# A nanobody against the helical face of FlgB

Let's begin with the surface our binder covers. It belongs to FlgB, a flagellar basal body rod protein, here from the Cyanobacteriota/Melainabacteria group. The surface is mostly helical, with a little strand and loop, and it offers a hydrophobic patch, several basic side chains and an acidic stretch.

Here is the target: MPNYTPVELFDGSFDKLEKAMAIVTKRQEIISNNIANANTPGFKPLEFNEELMKAVERVDRSKVVLEDEMAALTENSVKYSSYVKLLSSRISILKTIASQGKR

And here is the starting nanobody: EVQVVESGGGLVQPGGSLRLSCAASGFSSGFGPDLIGWYRQAPGNQHERVALIREGGVANYPDSVKGRFTISRDNAKNTGYLQMNSLKSEDTAVYYCAARDVLYSGMKYWGQGTQVTVSS

Here is the predicted structure of the unmutated complex.
Amino acid sequence: MPNYTPVELFDGSFDKLEKAMAIVTKRQEIISNNIANANTPGFKPLEFNEELMKAVERVDRSKVVLEDEMAALTENSVKYSSYVKLLSSRISILKTIASQGKR
Amino acid sequence: EVQVVESGGGLVQPGGSLRLSCAASGFSSGFGPDLIGWYRQAPGNQHERVALIREGGVANYPDSVKGRFTISRDNAKNTGYLQMNSLKSEDTAVYYCAARDVLYSGMKYWGQGTQVTVSS
């Protein structure tokens, strides 16, 4: 049986995980749009601004660097999958704790 | 609390090499730094980015250091490294490590800096 306490499970880790999944989802959309517009004349690549919760123009480059966008897309997808697995694991732990004390 | 601590600075002759380390600690399990970078600041100048590395190992460099500096990371230790070769007097600066986790788009956590001096 895992050695978790209720405080550790409610220390905000679900909130952080939920926020991370939302941000990764928004970034996936932005990265996909940059890739789709890599050859669009005048298109300036976008990035996610977490304070405004929206896409903004990147200040560090004026055109899409396709290799960088493709690498970011792959990493972003792996992160989302990892967060889904982490969420499933934490739900399983909560189910185990909720059954604590049965004979 | 997240902390970022640099080490490895010092005095080196032109053409020499140094290896900087960036120890990042305090990240939540599963939410380690997804981006680590090195920045430098010479007296009277603004910060200049000299290297970035993503969690998956993809690195970026400005032309001023491309081919001379190599960034790497050990994700199990949440540690980044900057190998600086063929150092020039222009590389003299305070070098700062910076990191972020997935929740931020820009660098969030900054070290105190380590001095690199290239002089004969």
């Amino acid at each position: 049986m895992p050695n978790y306490t209720p405080v550790e499970l409610f220390d905000g880790s679900f909130d952080k995980l939920e926020k991370a999944m939302a941000i990764v989802t928004k970034r996936q959309e932005i990265i996909s749009n940059n890739i789709a517009n890599a050859n669009t004349p005048g298109f300036k690549p976008l990035e996610f601004n977490e304070e405004l919760m929206k896409a903004v123009e990147r200040v560090d480059r004026s055109k899409v660097v396709l290799e960088d966008e493709m690498a970011a897309l792959t990493e972003n997808s792996v992160k989302y999958s990892s967060y889904v697995k982490l969420l499933s694991s934490r739900i399983s732990i909560l189910k185990t704790i909720a059954s604590q004390g049965k004979r | 609390e997240v902390q970022v601590v640099e080490s490895g600075g010092g005095l080196v002759q032109p053409g020499g090499s140094l290896r900087l380390s960036c120890a990042a600690s305090g990240f939540s399990s599963g939410f380690g730094p997804d981006l680590i970078g090195w920045y430098r600041q010479a007296p009277g100048n603004q910060h200049e980015r000299v290297a970035l590395i993503r969690e998956g190992g993809v690195a970026n460099y400005p032309d001023s250091v491309k081919g001379r500096f190599t960034i790497s990371r050990d994700n199990a230790k949440n540690t980044g490294y900057l190998q600086m070769n063929s150092l020039k007097s222009e590389d003299t600066a305070v070098y700062y490590c910076a990191a972020r986790d997935v929740l931020y788009s820009g660098m969030k956590y900054w070290g105190q800096g380590t001095q690199v001096t290239v002089s004969s």

Every structure and binding effect we discuss is computed, and none is measured. Numbering runs sequentially along each chain and follows no antibody scheme. All swaps are in the binder, and each variant is compared with its parent, the best design up to that point.

## CDR3 and the surface around target K79

We first take L103W with Y104Q. Assuming the binder acquires both, the complex is predicted to be less stable. In the parent, binder L103 lies against target K16, K19, A20 and I23, while binder Y104 rests on target E50 and hydrogen-bonds through its backbone to target R27. The variant cannot be placed reliably. Tryptophan may be too bulky, or glutamine a poor substitute for a ring, but we can't separate the two.

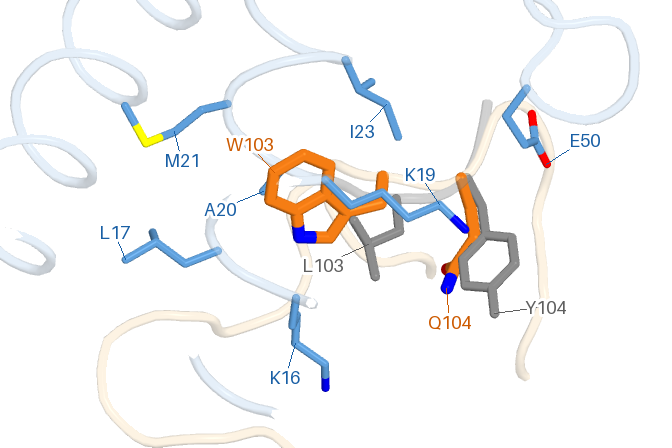
L103W and Y104Q laid onto the parent's pose near target K16, K19, A20, I23 and E50, with old side chains gray, new ones orange and target residues blue. In every panel, a dashed line is a polar contact in that particular model; the text goes by what most predictions agree on, which may be fewer bonds.

The E55S variant is predicted to lose affinity. Binder E55, in CDR2, forms a salt bridge with target K79, and serine has neither the charge nor the reach of glutamate. Losing that bridge is the likely cost, although the new binding geometry is uncertain.

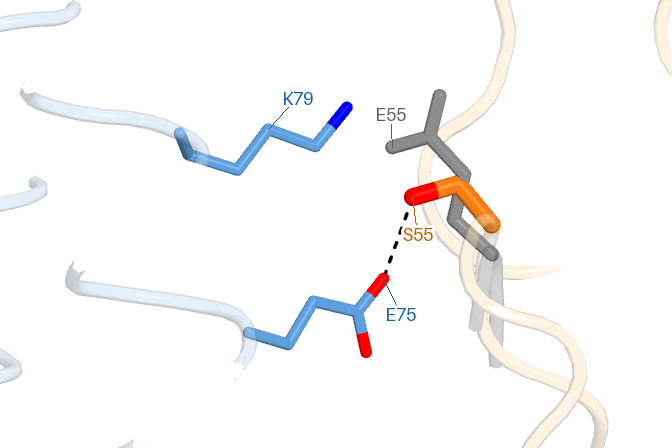
E55S beside target E75 and K79.

For this binder, S29W with V102D hinders predicted binding. Binder S29 only grazes target R90, but binder V102 sits against target A20 and Y83, with its backbone hydrogen-bonded to target R27. A carboxylate could be costly in that partly nonpolar spot. Without a dependable structure we can't rule out the tryptophan, though. The starting design remains the parent.

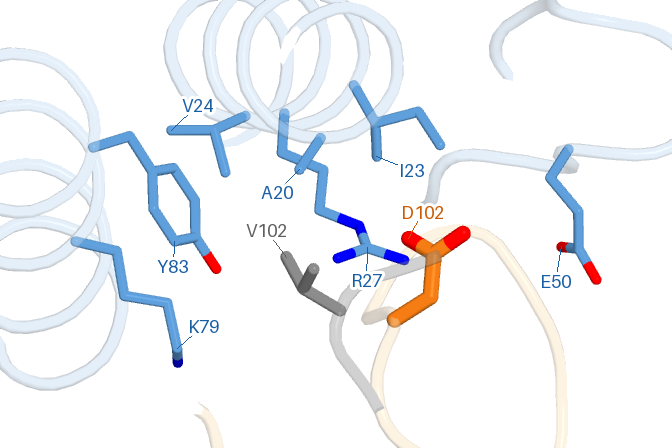
V102D laid onto the parent's pose among target A20, V24, R27, K79 and Y83.

## CDR1 and the hydrophobic patch

Now take S29D with G30I. With these swaps, we expect a more stable complex. Binder G30 only brushes target Y83, whereas isoleucine reaches target L86. Binder D29 finds no lasting partner. The added hydrophobic contact is a plausible cause, but the swaps come together, and other contacts shift too.

Binder R54 gains a salt bridge to target D68, and binder R49 comes near the similarly charged target R61. Binder S28 loses its hydrogen bond to target K16, and binder V102 leaves target A20. We carry both swaps forward.

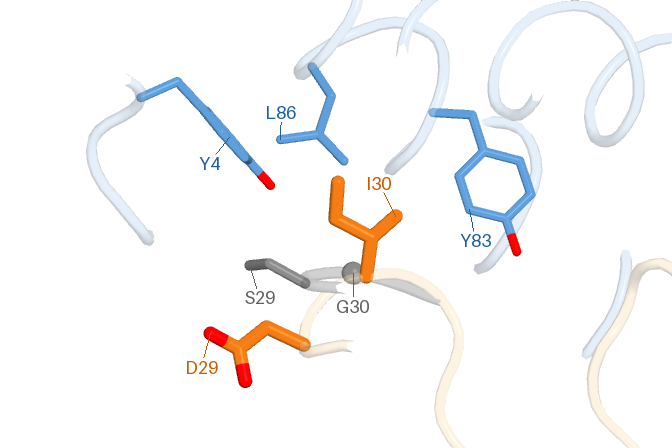
G30I and S29D with target Y4, Y83 and L86.

## The loops around target R27, K79 and L86

The variant with R100Q and S105W loses a great deal of predicted affinity. Binder R100 sits close to target R27, so removing its positive charge might relieve repulsion. But binder S105 hydrogen-bonds to target R27, E50 and the backbone of F48, and tryptophan can hardly copy what that small hydroxyl does. No trustworthy pose emerges, so damage to this network is only our inference.

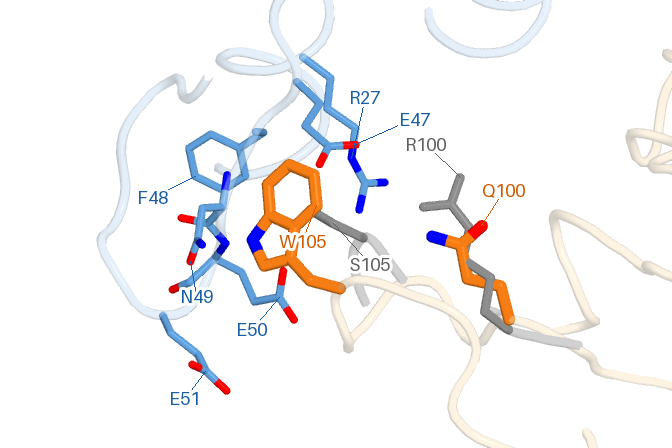
S105W and R100Q laid onto the parent's pose near target R27, F48, N49 and E50.

Together, G56A and V102T hinder modelled binding. Binder A56 keeps the backbone hydrogen bond to target E75. Binder T102 keeps valine's contacts with target R27 and Y83 and adds hydrogen bonds to target K79 and Y83, while binder S105 loses its bond to target R27. Notice that new hydrogen bonds need not pay off, since polar groups must shed water to form them. That cost, the lost bond or the alanine could each contribute.

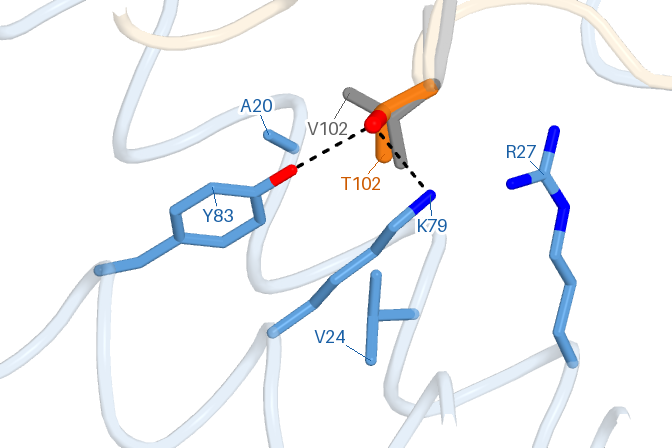
V102T among target A20, V24, R27, K79 and Y83.

Assuming the binder acquires I30W and E55H, the computed complex will be far less stable. In the parent, binder I30 touches target L86 and binder E55 pairs with target K79. Histidine cannot supply the negative charge, which fits what we see with serine there, and tryptophan may crowd the hydrophobic patch. The variant's placement is too uncertain to decide.

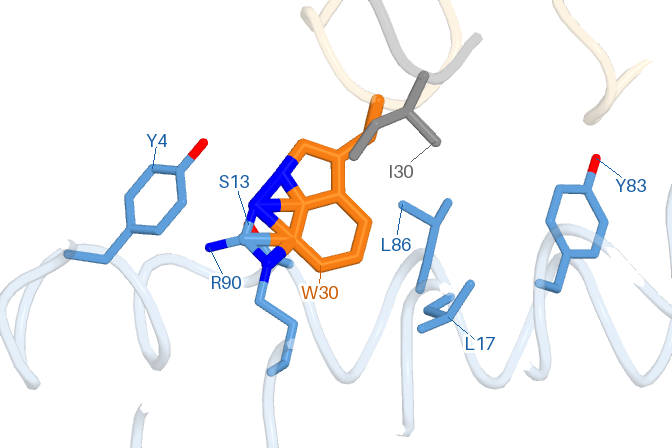
I30W near target L17, Y83, L86 and R90.

## CDR2 and the acidic helix

The variant with G56S and V58W gains predicted affinity. Binder S56 retains the backbone hydrogen bond to target E75, adds another through its hydroxyl and nestles against that glutamate. At binder position 58, valine reaches only target A71, whereas tryptophan spreads across target V65, E67, D68 and A71. Remember that even acidic side chains have carbon stems for a ring to cover. Either swap could be responsible, and both enter the parent.

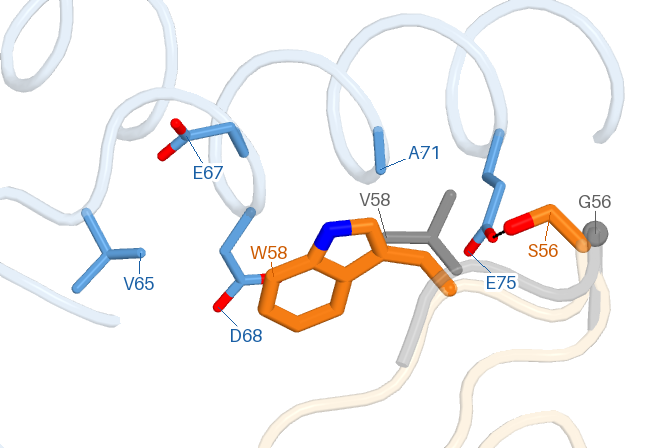
V58W and G56S against target V65, E67, D68, A71 and E75.

## Binder position 102 and the surrounding loops

For this binder, V102E with L103Y is predicted to hinder binding severely. In the current parent, binder V102 leans on target K79 and keeps its backbone bond to target R27, while binder L103 covers target K19 and A20. You might expect glutamate to suit those basic neighbours, but both replacements are larger, and space may be tight. We have no reliable structure to check that against.

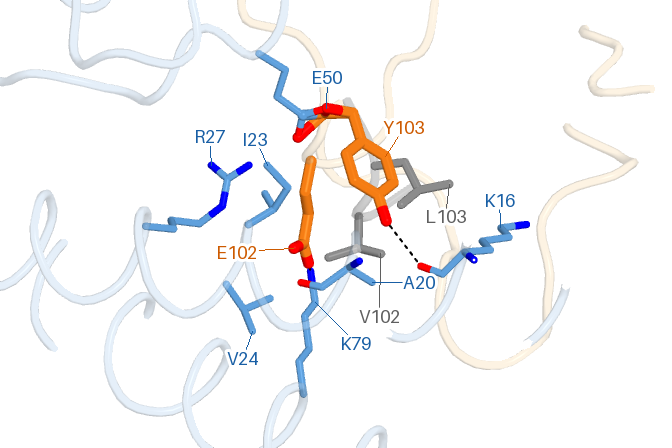
L103Y and V102E near target K16, A20, I23, R27 and K79.

Give the binder W58I and V102P, and the complex is expected to be much less stable. Isoleucine cannot match the ring's spread over the acidic helix. Proline restricts the backbone and removes its amide hydrogen, just where the binder's main chain meets target R27. Both are reasonable suspects, and the pose is unresolved.

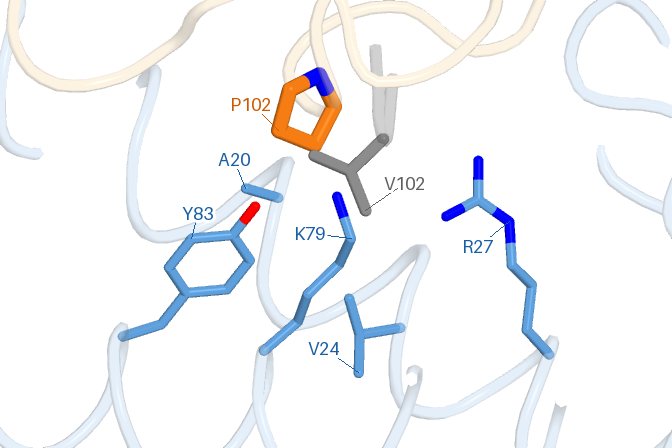
V102P with target A20, V24, R27, K79 and Y83.

The variant with R54T and V102I loses affinity heavily in the prediction. Binder R54 forms salt bridges with target D68 and E75 and lies along target A72, a job that short, neutral threonine is unlikely to do. Isoleucine looks a milder change, but with no settled arrangement of the chains we cannot clear it.

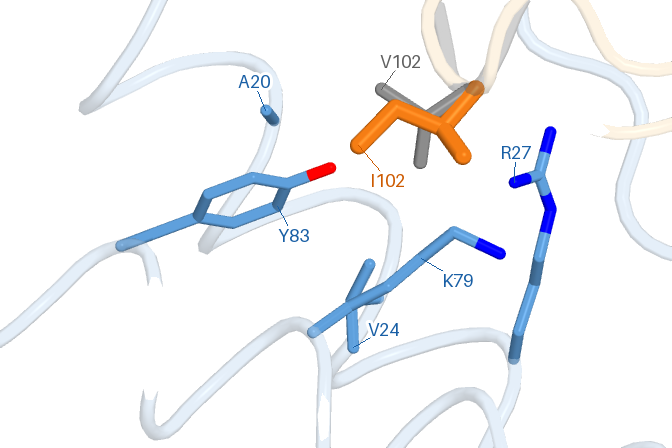
V102I laid onto the parent's pose among target A20, V24, R27, K79 and Y83.

## Binder position 31 and the hydrophobic patch

F31N, on its own, greatly hinders predicted binding. Binder F31 fits among target K16, L17, A20 and Y83, while the smaller, polar asparagine only skims A20 and Y83. The salt bridge from binder D34 to target K79 also disappears. Because this is a single swap, we can assign the effect: the ring probably both fills the patch and steadies the surrounding loop.

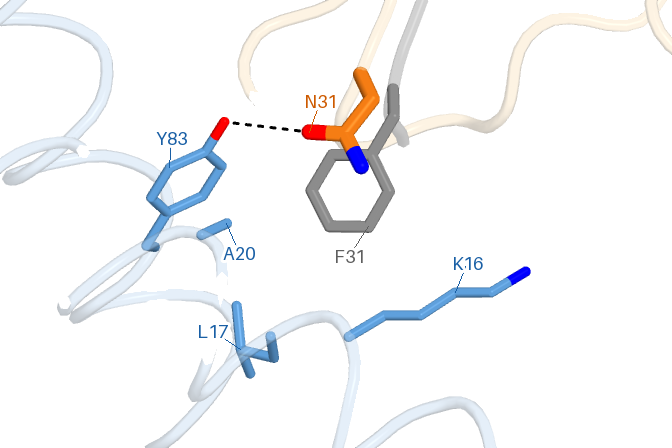
F31N facing target K16, L17, A20 and Y83.

## The charged and polar contacts

Assuming the binder acquires R54N and W58Y, the modelled complex will be far less stable. Asparagine cannot form arginine's salt bridges to target D68 and E75, and tyrosine offers the helix a smaller ring. We get no firm pose, though the result agrees with the idea that binder position 54 needs its charge.

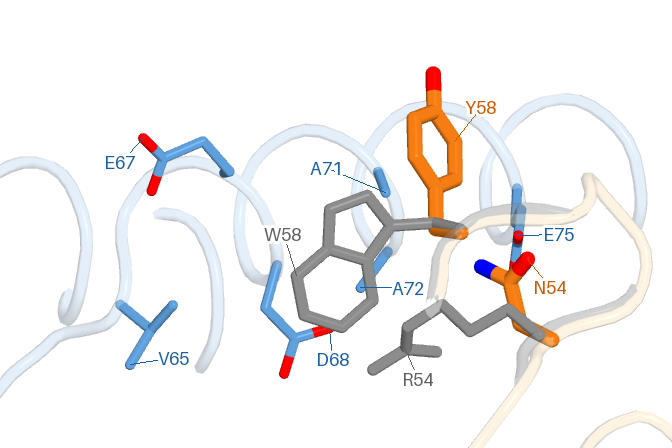
R54N and W58Y laid onto the parent's pose along target V65, E67, D68, A71, A72 and E75.

The variant with R54Y and S56K also shows a large loss of computed affinity. A positive charge leaves binder position 54 and appears at 56, replacing the serine that bonds to target E75. The geometry is uncertain, but preserving the loop's net charge appears insufficient. Where the charge sits, and whether there is room for it, probably matter too.

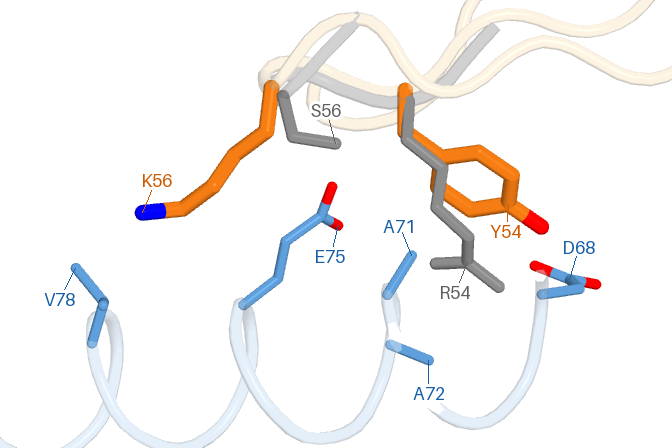
R54Y and S56K laid onto the parent's pose near target D68, A71, A72, E75 and V78.

D34N with V102I strongly hinders modelled binding. Binder D34 lies against target K79 and forms a salt bridge with it, whereas asparagine makes only glancing contact with target E75. Binder I102 keeps the backbone bond to target R27 but shifts from target K79 to V24 and Y83. Meanwhile, binder F31 loses target L17, and binder S56 loses its hydrogen bonds to target E75. The missing charge is a plausible cause, although neither swap is tested alone.

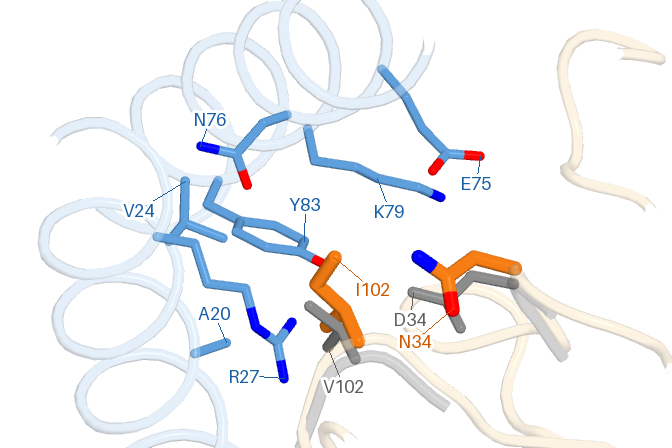
V102I and D34N with target V24, R27, E75, K79 and Y83.

With D34I and S105G, we expect a much less stable complex. One swap removes the carboxylate that pairs with target K79, and the other removes the hydroxyl serving target R27, F48 and E50. Either loss could be enough, and the variant yields no convincing placement. The parent is unchanged.

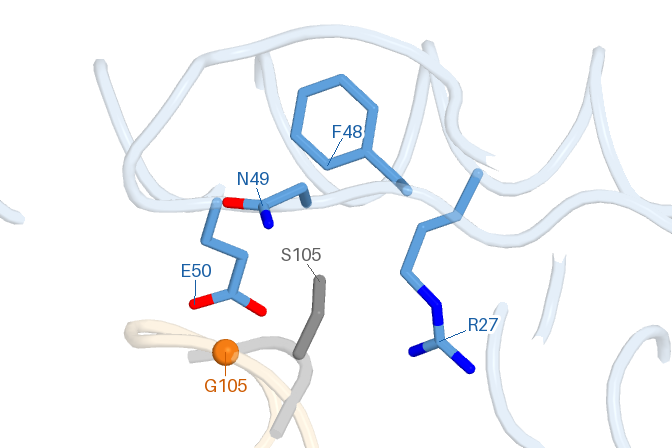
S105G beside target R27, F48, N49 and E50.

## The surface around target D68

The W58I variant, this time with no accompanying swap, loses a great deal of predicted affinity. Where tryptophan covers target V65, E67, D68 and A71, isoleucine reaches only A71, as the starting valine does. The salt bridges from binder D34 to target K79 and from binder R54 to target D68 go as well. So hydrophobicity alone seems inadequate here, and the broad ring may help seat the whole interface.

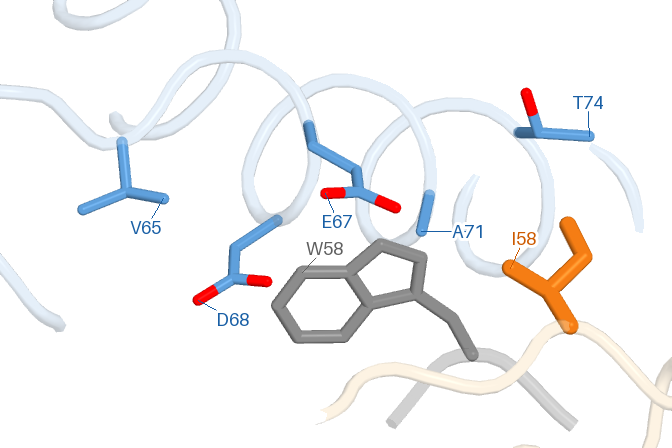
W58I against target V65, E67, D68, A71 and T74.

For this binder, N60L helps predicted binding. Binder N60 hydrogen-bonds to target D68 in the starting design, but has no persistent contact in the current parent. Leucine settles against target D68, and binder W58 gains a hydrogen bond to the same residue. We can infer that leucine adds useful contact surface and may help orient the nearby ring. We keep this swap.

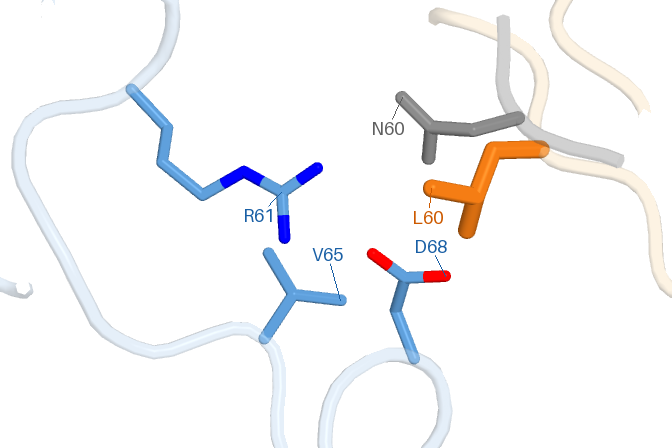
N60L near target R61, V65 and D68.

## The interface as a whole

The best design carries S29D, G30I, G56S, V58W and N60L. It ranks far above the start, and we can have moderate confidence in its predicted interface.

Here is its sequence: EVQVVESGGGLVQPGGSLRLSCAASGFSDIFGPDLIGWYRQAPGNQHERVALIRESGWALYPDSVKGRFTISRDNAKNTGYLQMNSLKSEDTAVYYCAARDVLYSGMKYWGQGTQVTVSS

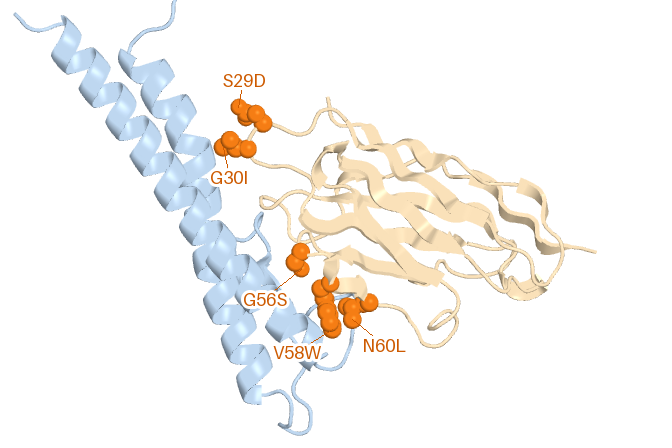
The whole final complex, with the target pale blue, the binder pale orange and the side chains that differ from the start as orange spheres.

So what does this target want from a binder? The predictions most clearly favor large aromatic side chains at binder positions 31 and 58: phenylalanine on the hydrophobic patch and tryptophan across the acidic helix. They also favor leucine at binder position 60, beside target D68. Binder I30 and S56 belong to favorable pairs, so their individual value is less certain.

The predictions also favor precisely placed charges, with binder D34 and E55 facing target K79, and binder R54 spanning target D68 and E75. Of these, only E55 is tested alone. In the binder's CDR3, where all the evidence comes from paired swaps, they favor a compact nonpolar V102, an aliphatic L103 and the small hydroxyl of S105, with the backbone at 102 and 104 bonded to target R27.

On this computed evidence, avoid shrinking the aromatic anchors, neutralizing the salt bridges, or putting extra bulk, acidic side chains or proline into the tip of CDR3.